Biochemist: The target is a type II toxin-antitoxin system RelE/ParE family toxin from Micrococcaceae, possibly one domain of it: MSGYTPLLTEAALRALAGLSPRTAGPLLAFVCGSLAGDPRHRSHQLRGELADCRSARRGDYRVLIVLDEESRTMSVADISPRTTVYRTSQRCG

The starting nanobody, numbered sequentially along its chain, is: DVQLVESGGGLVQPGGSLRLSCAASGRISIISVMGWFRQAPGKAREFVVAIVGEALIYDAVSLEGRFTISRDNAKNTVYLQINSLRPEDTAVYYCASWALSSLGSGDKESGAAYWGQGTLVTVSS

Predicted starting complex, target first:
Amino acid sequence: MSGYTPLLTEAALRALAGLSPRTAGPLLAFVCGSLAGDPRHRSHQLRGELADCRSARRGDYRVLIVLDEESRTMSVADISPRTTVYRTSQRCG
Amino acid sequence: DVQLVESGGGLVQPGGSLRLSCAASGRISIISVMGWFRQAPGKAREFVVAIVGEALIYDAVSLEGRFTISRDNAKNTVYLQINSLRPEDTAVYYCASWALSSLGSGDKESGAAYWGQGTLVTVSS
Repeated sequence: MSGYTPLLTEAALRALAGLSPRTAGPLLAFVCGSLAGDPRHRSHQLRGELADCRSARRGDYRVLIVLDEESRTMSVADISPRTTVYRTSQRCG
Repeated sequence: DVQLVESGGGLVQPGGSLRLSCAASGRISIISVMGWFRQAPGKAREFVVAIVGEALIYDAVSLEGRFTISRDNAKNTVYLQINSLRPEDTAVYYCASWALSSLGSGDKESGAAYWGQGTLVTVSS
């Protein structure tokens, strides 16, 4: 029982929907597979005001997640190009 | 072409549970989205939940976590587990499918490419 149930926020859904199938497929496989299976190993905690989020890399993309240990869920808060600079106002919402 | 066939509806008591199934045939890719709507008597059809890829869940916030979707990719089948059933859950439940691009870009009902015929769930004592 080491895995987490992956949940999709509306923001992350819109980001996925804007990607080509060739790009989206591997990201979905990563999110549902290795990331959800062991997110603490597969991601790192962000610093400062984004400390509630963890970041995982897959290719040229970054996946932001929030873990809830009580429910064992992994909420996908954002999917964006790896070069995206996050601001406090964009944190998880 | 894709065909969607729901099953598992029926009459249940309040507080009970029910599992609906939606079997898909035809061309289904891993990036296809499958999910559920419901339509209560006299009401507009409303989105319930969808599953993206193998396990990524997108649900309606108003359902209080009582609805759980899962997918068996080997059987091209999606399940909707409905727990703690209430009389207001009485509805025809429809399976639907989308391309991923269609789900994220607009009205979820008009964006759905394929629909099942529906399965009736009645919750009464």

Structural biologist: Every structure and binding change here is a computer prediction, not a measurement.

Biochemist: The first mutant combines E54L, I57V, Y58F and L100F. In CDR2, E54 touches target C32, I57 makes backbone hydrogen bonds to target P6 and L8, and Y58 lies along target L8, T9, E10 and L13. In CDR3, L100 meets target L16. What happens?

Structural biologist: Predicted affinity decreases sharply. No reliable complex emerges, so the loss can't be traced to any one edit.

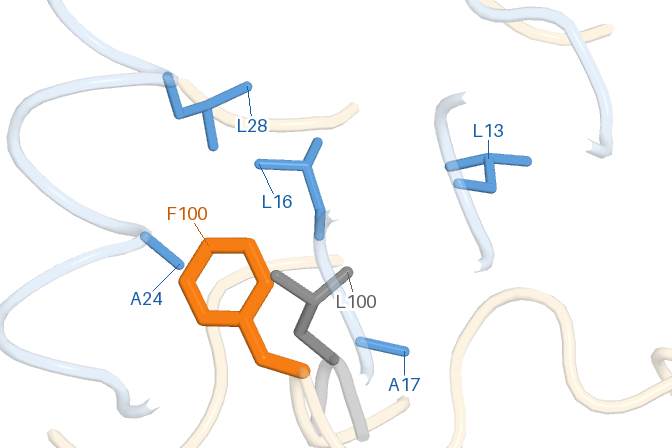
L100F near target L13, L16 and A17, with the old side chain gray, the new one orange and target residues blue. Dashes in these pictures mark polar contacts in a single prediction; the text goes by what most predictions agree on, which may be fewer bonds.

Biochemist: What about I31L, A55G and I57V? I31 in CDR1 rests on target P21 and L28, A55 on target P6 and C32, and I57 on target L7.

Structural biologist: These are expected to reduce affinity. L31 trades target L28 for A24, V57 keeps the old contacts, and G55 only grazes its partners. Losing alanine's methyl may loosen the fit, though that edit isn't isolated.

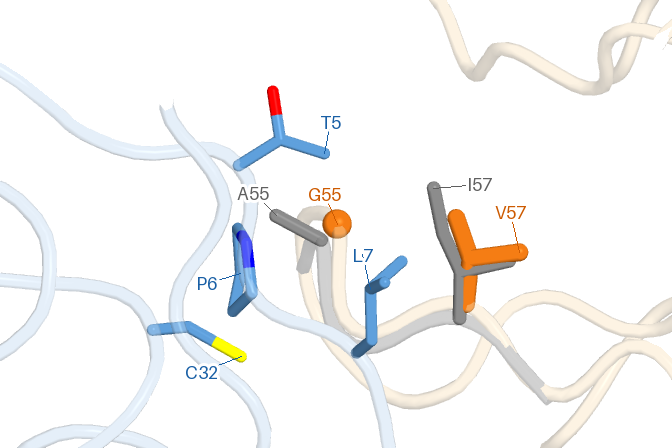
I57V and A55G beside target P6, L7 and C32.

Biochemist: And A55R, I57L and Y58H? All three sit in the CDR2 stretch that runs along target P6 to L8.

Structural biologist: That mutant is far less likely to bind, by the model, and its placement is uncertain. Arginine and histidine may be too polar for this largely nonpolar surface.

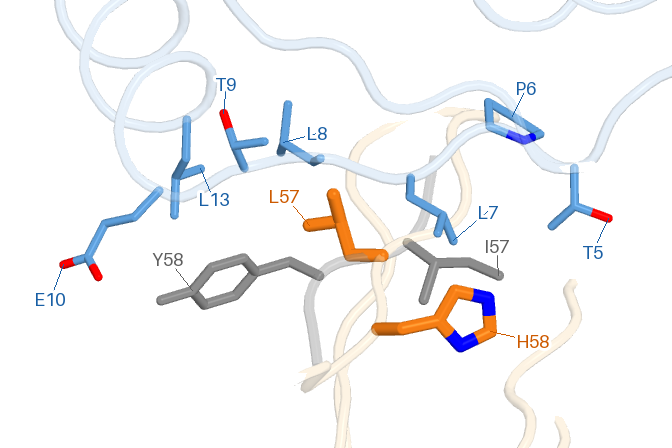
I57L and Y58H laid onto the baseline pose, near target P6 to E10.

Biochemist: Next come A55L, L56K, Y58N and L103I. L56 contacts target P6, L7, L8 and V31, while L103 in CDR3 sits against target L13.

Structural biologist: The set is predicted to be damaging. L55 adds target L8 and V31, but K56, N58 and I103 make only faint contact. I57 shifts toward target L13 and loses its backbone bonds, so disrupted strand pairing is a plausible cause.

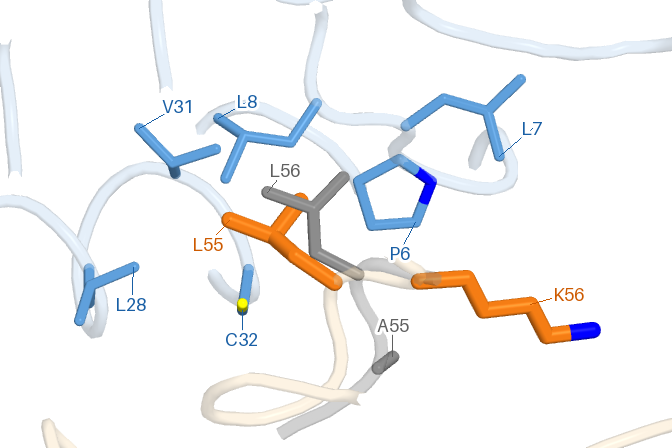
L56K and A55L near target P6, L8 and V31, with the old binder laid onto the new pose.

Biochemist: How do A55K, L56N, L100V and L103F fare? The old residues cover target P6 to L8, V31, C32, L16 and L13.

Structural biologist: Predicted affinity decreases steeply, with no dependable docking. Putting lysine and asparagine against hydrophobic residues could be costly, but the CDR3 edits may contribute too.

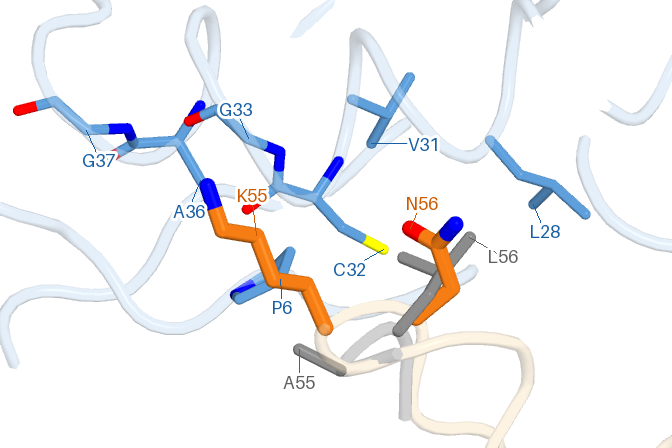
L56N and A55K laid onto the baseline pose, near target P6, V31 and C32.

Biochemist: Now take I31L, L56I and G104L. I31 touches target P21 and L28, L56 touches the target strand and V31, and G104 skims target L13, R14 and A17.

Structural biologist: Predicted affinity increases, making this the baseline. L31 contacts target P21, A24 and G25, and L104 settles against target L13 and R14. I56 meets target T5 and L7 and now makes backbone bonds to P6 and L8, while I57 gives up its P6 bond and leans on target L8 and L13. The shifted pairing and extra nonpolar contact may both help, but the edits share the credit.

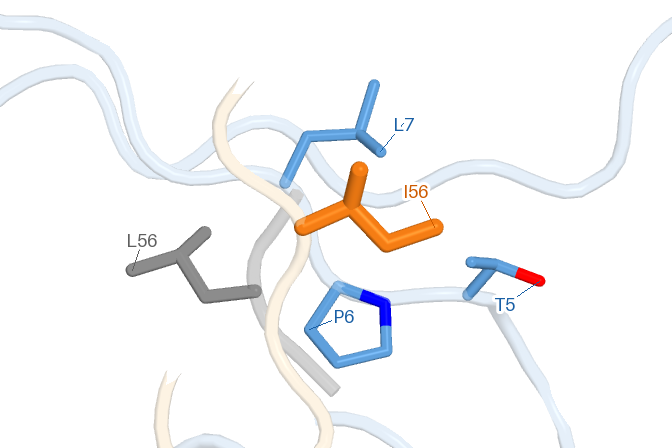
L56I beside target T5, P6 and L7, with the old binder laid onto the new pose.

Biochemist: From there, what do I30V, E54Y and L103F do? I30 lies against target L28 and A29, E54 against target C32, and L103 against target L13.

Structural biologist: They are expected to reduce affinity greatly. Both aromatics keep the old partners, but the shorter V30 hardly reaches target L28, and I57 loses target L8. Thinner packing may explain part of the drop.

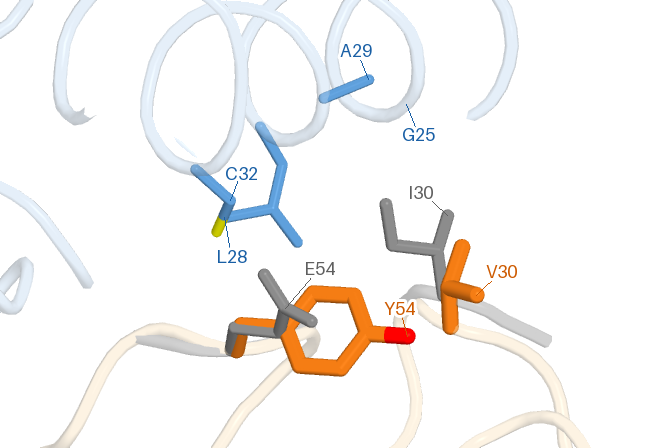
E54Y and I30V near target L28, A29 and C32.

Biochemist: What if L103N alone replaces the leucine facing target L13?

Structural biologist: It is predicted to be severely damaging, and the model can't place the nanobody with confidence. Asparagine is close to leucine in size but polar, which suggests this contact needs hydrophobic character.

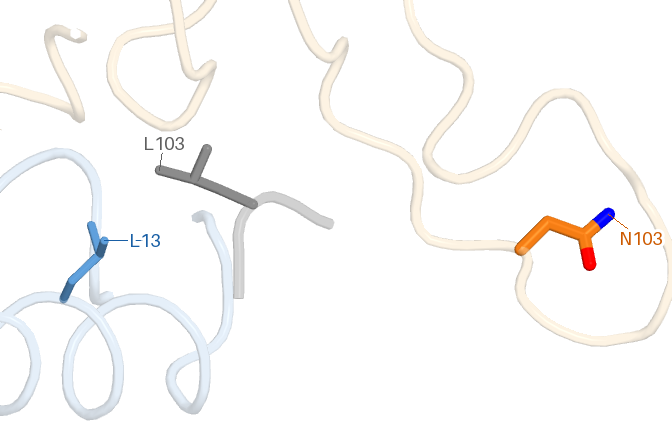
L103N laid onto the baseline pose, beside target L13.

Biochemist: And S101A, where the serine just brushes target A17?

Structural biologist: That is predicted to be tolerated, with essentially no change, and the baseline stays. Alanine makes the same light contact, so the hydroxyl seems dispensable.

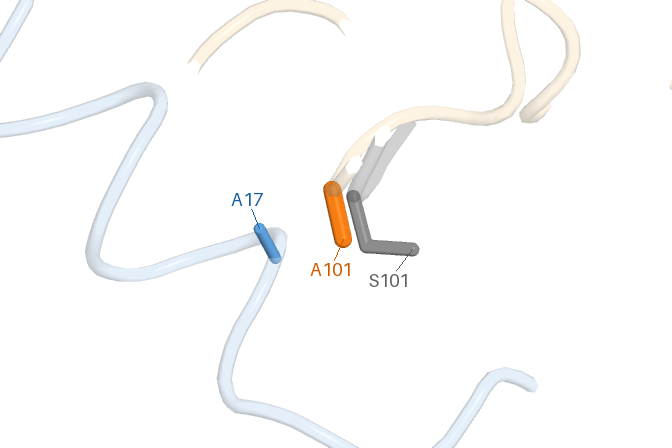
S101A beside target A17.

Biochemist: Consider I30D, E54G, L103S and L104P. I30 touches target L28 and A29, E54 target C32, and the leucines the target helix at L13 and R14.

Structural biologist: By the model, binding becomes much less likely, and no convincing arrangement appears. Stripping nonpolar contacts from both CDR1 and CDR3 is a likely reason, and proline may also strain the loop.

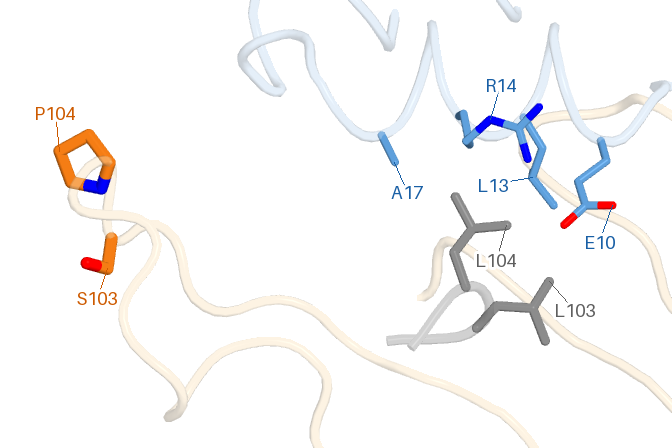
L104P and L103S laid onto the baseline pose, near target L13, R14 and A17.

Biochemist: What about V52P, G53I, E54W and S101M? V52 rests on target L28 and E54 on target C32. G53 lightly meets both, and S101 skims target A17.

Structural biologist: Predicted affinity decreases drastically, leaving no trustworthy pose. Proline and bulkier neighbors might distort the CDR2 turn, but no single culprit can be named.

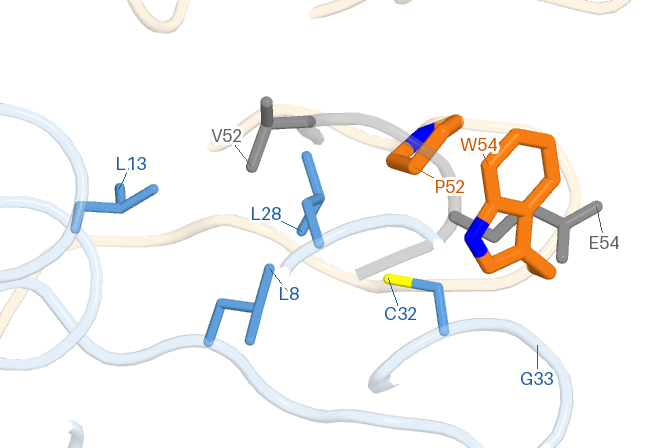
E54W and V52P near target L28 and C32.

Biochemist: G106 in CDR3 has no consistent target contact. What does G106L do?

Structural biologist: It is expected to enhance affinity and joins the baseline. L106 has no stable contact either, but binder K108 gains a salt bridge to target E10. L104 moves from target L13 and R14 to A17, and L100 loses contact with target L13. The benefit looks indirect, perhaps because replacing a flexible glycine reshapes the loop.

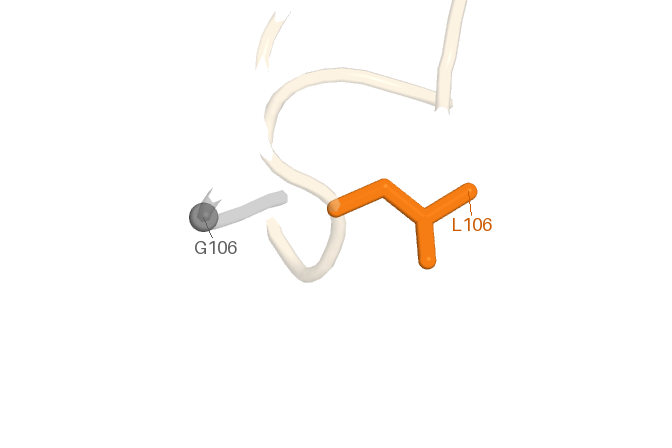
G106L with the old binder laid onto the new pose and no target residue close enough to draw.

Biochemist: Next are I30V, V52R and I56F. I30 now only grazes target L28, V52 presses against it, and I56 pairs with the target strand.

Structural biologist: Together they are predicted to be highly damaging, and the binding mode is unresolved. A charge beside target L28 or a ring crowding the strand could be responsible.

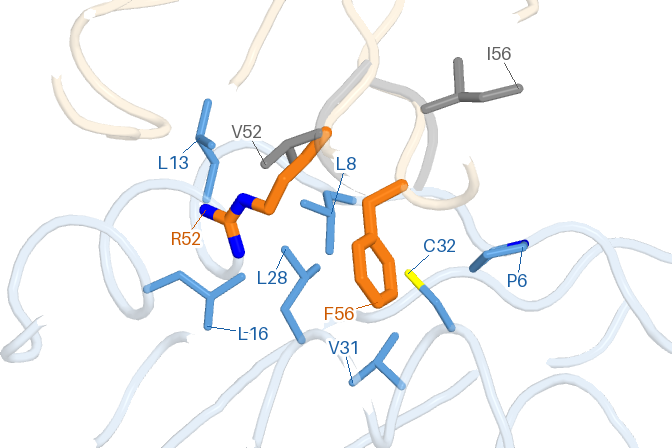
I56F and V52R laid onto the baseline pose, near target P6, L8 and L28.

Biochemist: How does E54G do by itself, given that the glutamate touches target C32?

Structural biologist: Predicted affinity decreases. Glycine retains only a glancing contact with target P6 and C32, so the side chain probably supplies useful packing in this baseline.

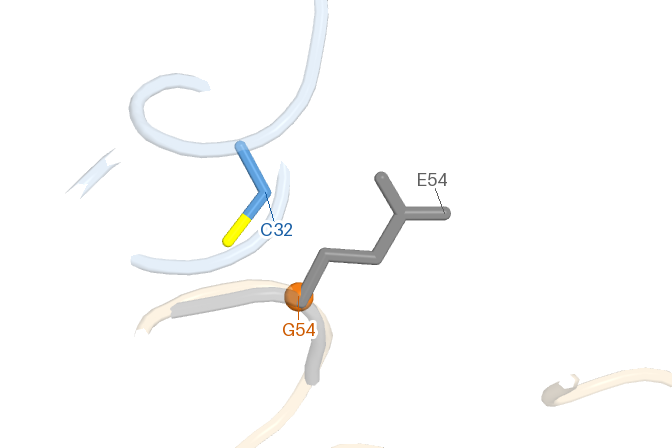
E54G beside target C32.

Biochemist: And L103S alone, at the contact with target L13?

Structural biologist: The mutant is far less likely to bind, by the model, with no credible complex. As with asparagine, a polar side chain apparently can't replace this leucine.

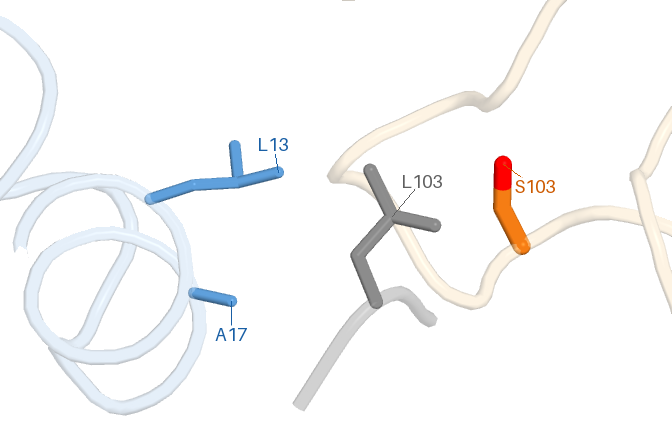
L103S laid onto the baseline pose, near target L13 and A17.

Biochemist: Take S32T, E54G, S101A and K108Y together. S32 has no lasting target contact, E54 touches target C32, S101 brushes target A17, and K108 pairs with target E10.

Structural biologist: This combination is predicted to be advantageous and becomes the baseline. Y108 exchanges the salt bridge for packing against target L13. I30 regains target L28 and A29, and L104 regains target R14. T32 stays off the interface, while G54 and A101 touch it lightly. Since E54G alone loses ground and S101A was neutral earlier, the gain may come from Y108, T32 or the edits acting together.

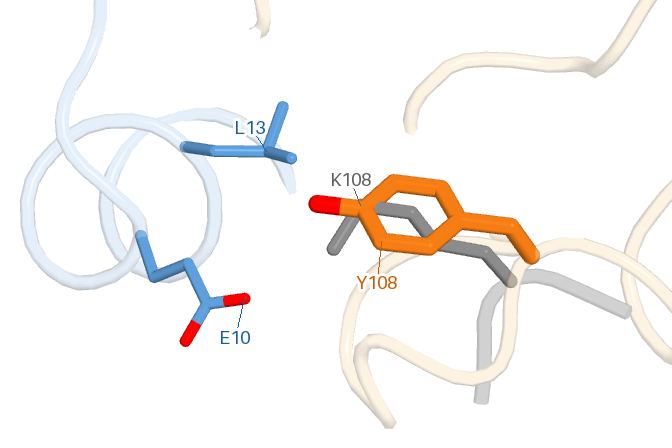
K108Y near target E10 and L13.

Biochemist: What follows from L31Y, I56L and L104I? L31 covers target P21, A24 and G25, I56 lies on target T5 and L7, and L104 contacts target R14 and A17.

Structural biologist: They are expected to reduce affinity. L56 preserves the strand contacts, but Y31 keeps only target G25, and I30 loses target L28 and A29. I104 retains a backbone hydrogen bond to target R14 without packing against it. Poorer fit on the helices seems the likelier cause.

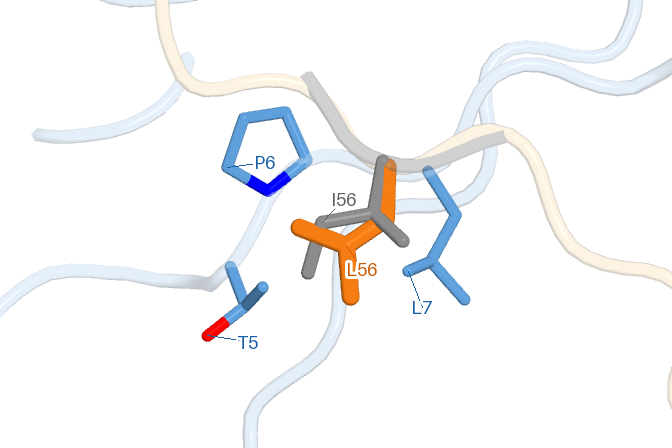
I56L beside target T5, P6 and L7.

Biochemist: And A55I, where the alanine nestles against target P6 and L8?

Structural biologist: Predicted affinity decreases substantially. I55 additionally reaches target L7, L28, V31 and C32, yet I30 loses target L28, I56 loses target T5, and L104 loses its packing with target R14. The bulkier residue may wedge the partners out of alignment.

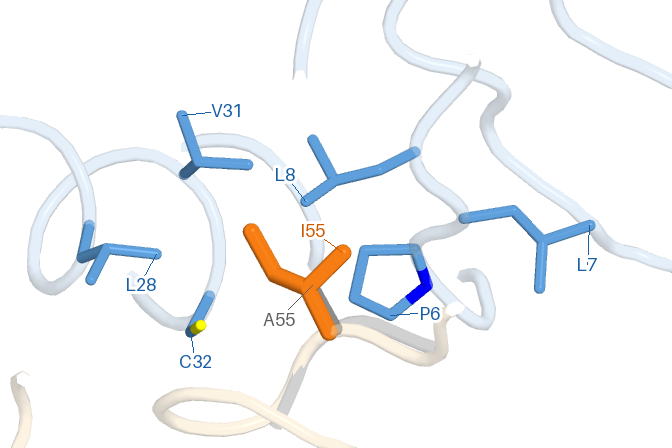
A55I among target P6, L7, L8, L28, V31 and C32.

Biochemist: Which design comes out best overall?

Structural biologist: The one carrying I31L, S32T, E54G, L56I, S101A, G104L, G106L and K108Y. It has a confidently modelled interface and is far more likely to bind than the start, by the model. Its sequence is: DVQLVESGGGLVQPGGSLRLSCAASGRISILTVMGWFRQAPGKAREFVVAIVGGAIIYDAVSLEGRFTISRDNAKNTVYLQINSLRPEDTAVYYCASWALASLLSLDYESGAAYWGQGTLVTVSS

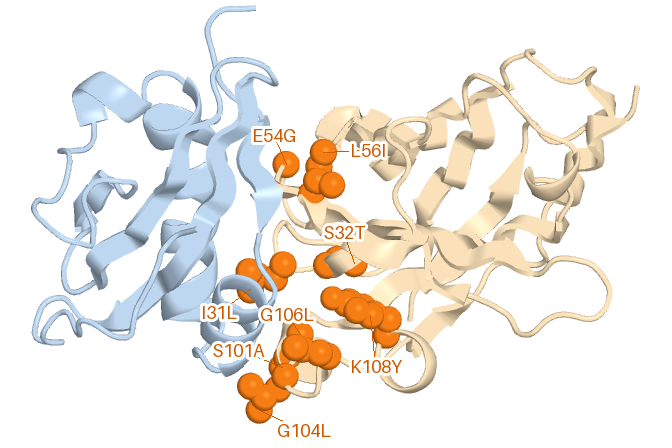
The whole final complex, with the target pale blue, the binder pale orange and side chains that differ from the start as orange spheres.

Biochemist: So what does this target want from a binder?

Structural biologist: The predictions favor backbone pairing with its strand, surrounded by well-fitted hydrophobic side chains. Binder I56 hydrogen-bonds to target P6 and L8, flanked by a small A55 and by I57 and Y58. Aliphatic I30, L31 and V52 cover the target helix from P21 to A29.

On the target helix from E10 to A17, they favor leucines at binder positions 100, 103, 104 and 106, with Y108 alongside. In this final complex L106 does reach target E10, L13 and R14. Position 101 accepts serine or alanine.

The clearest things to avoid are polar residues at binder position 103 and isoleucine's bulk at 55. Charges at 30, 52, 55 or 56 and prolines at 52 or 104 also look unfavorable, though they appear only alongside other edits.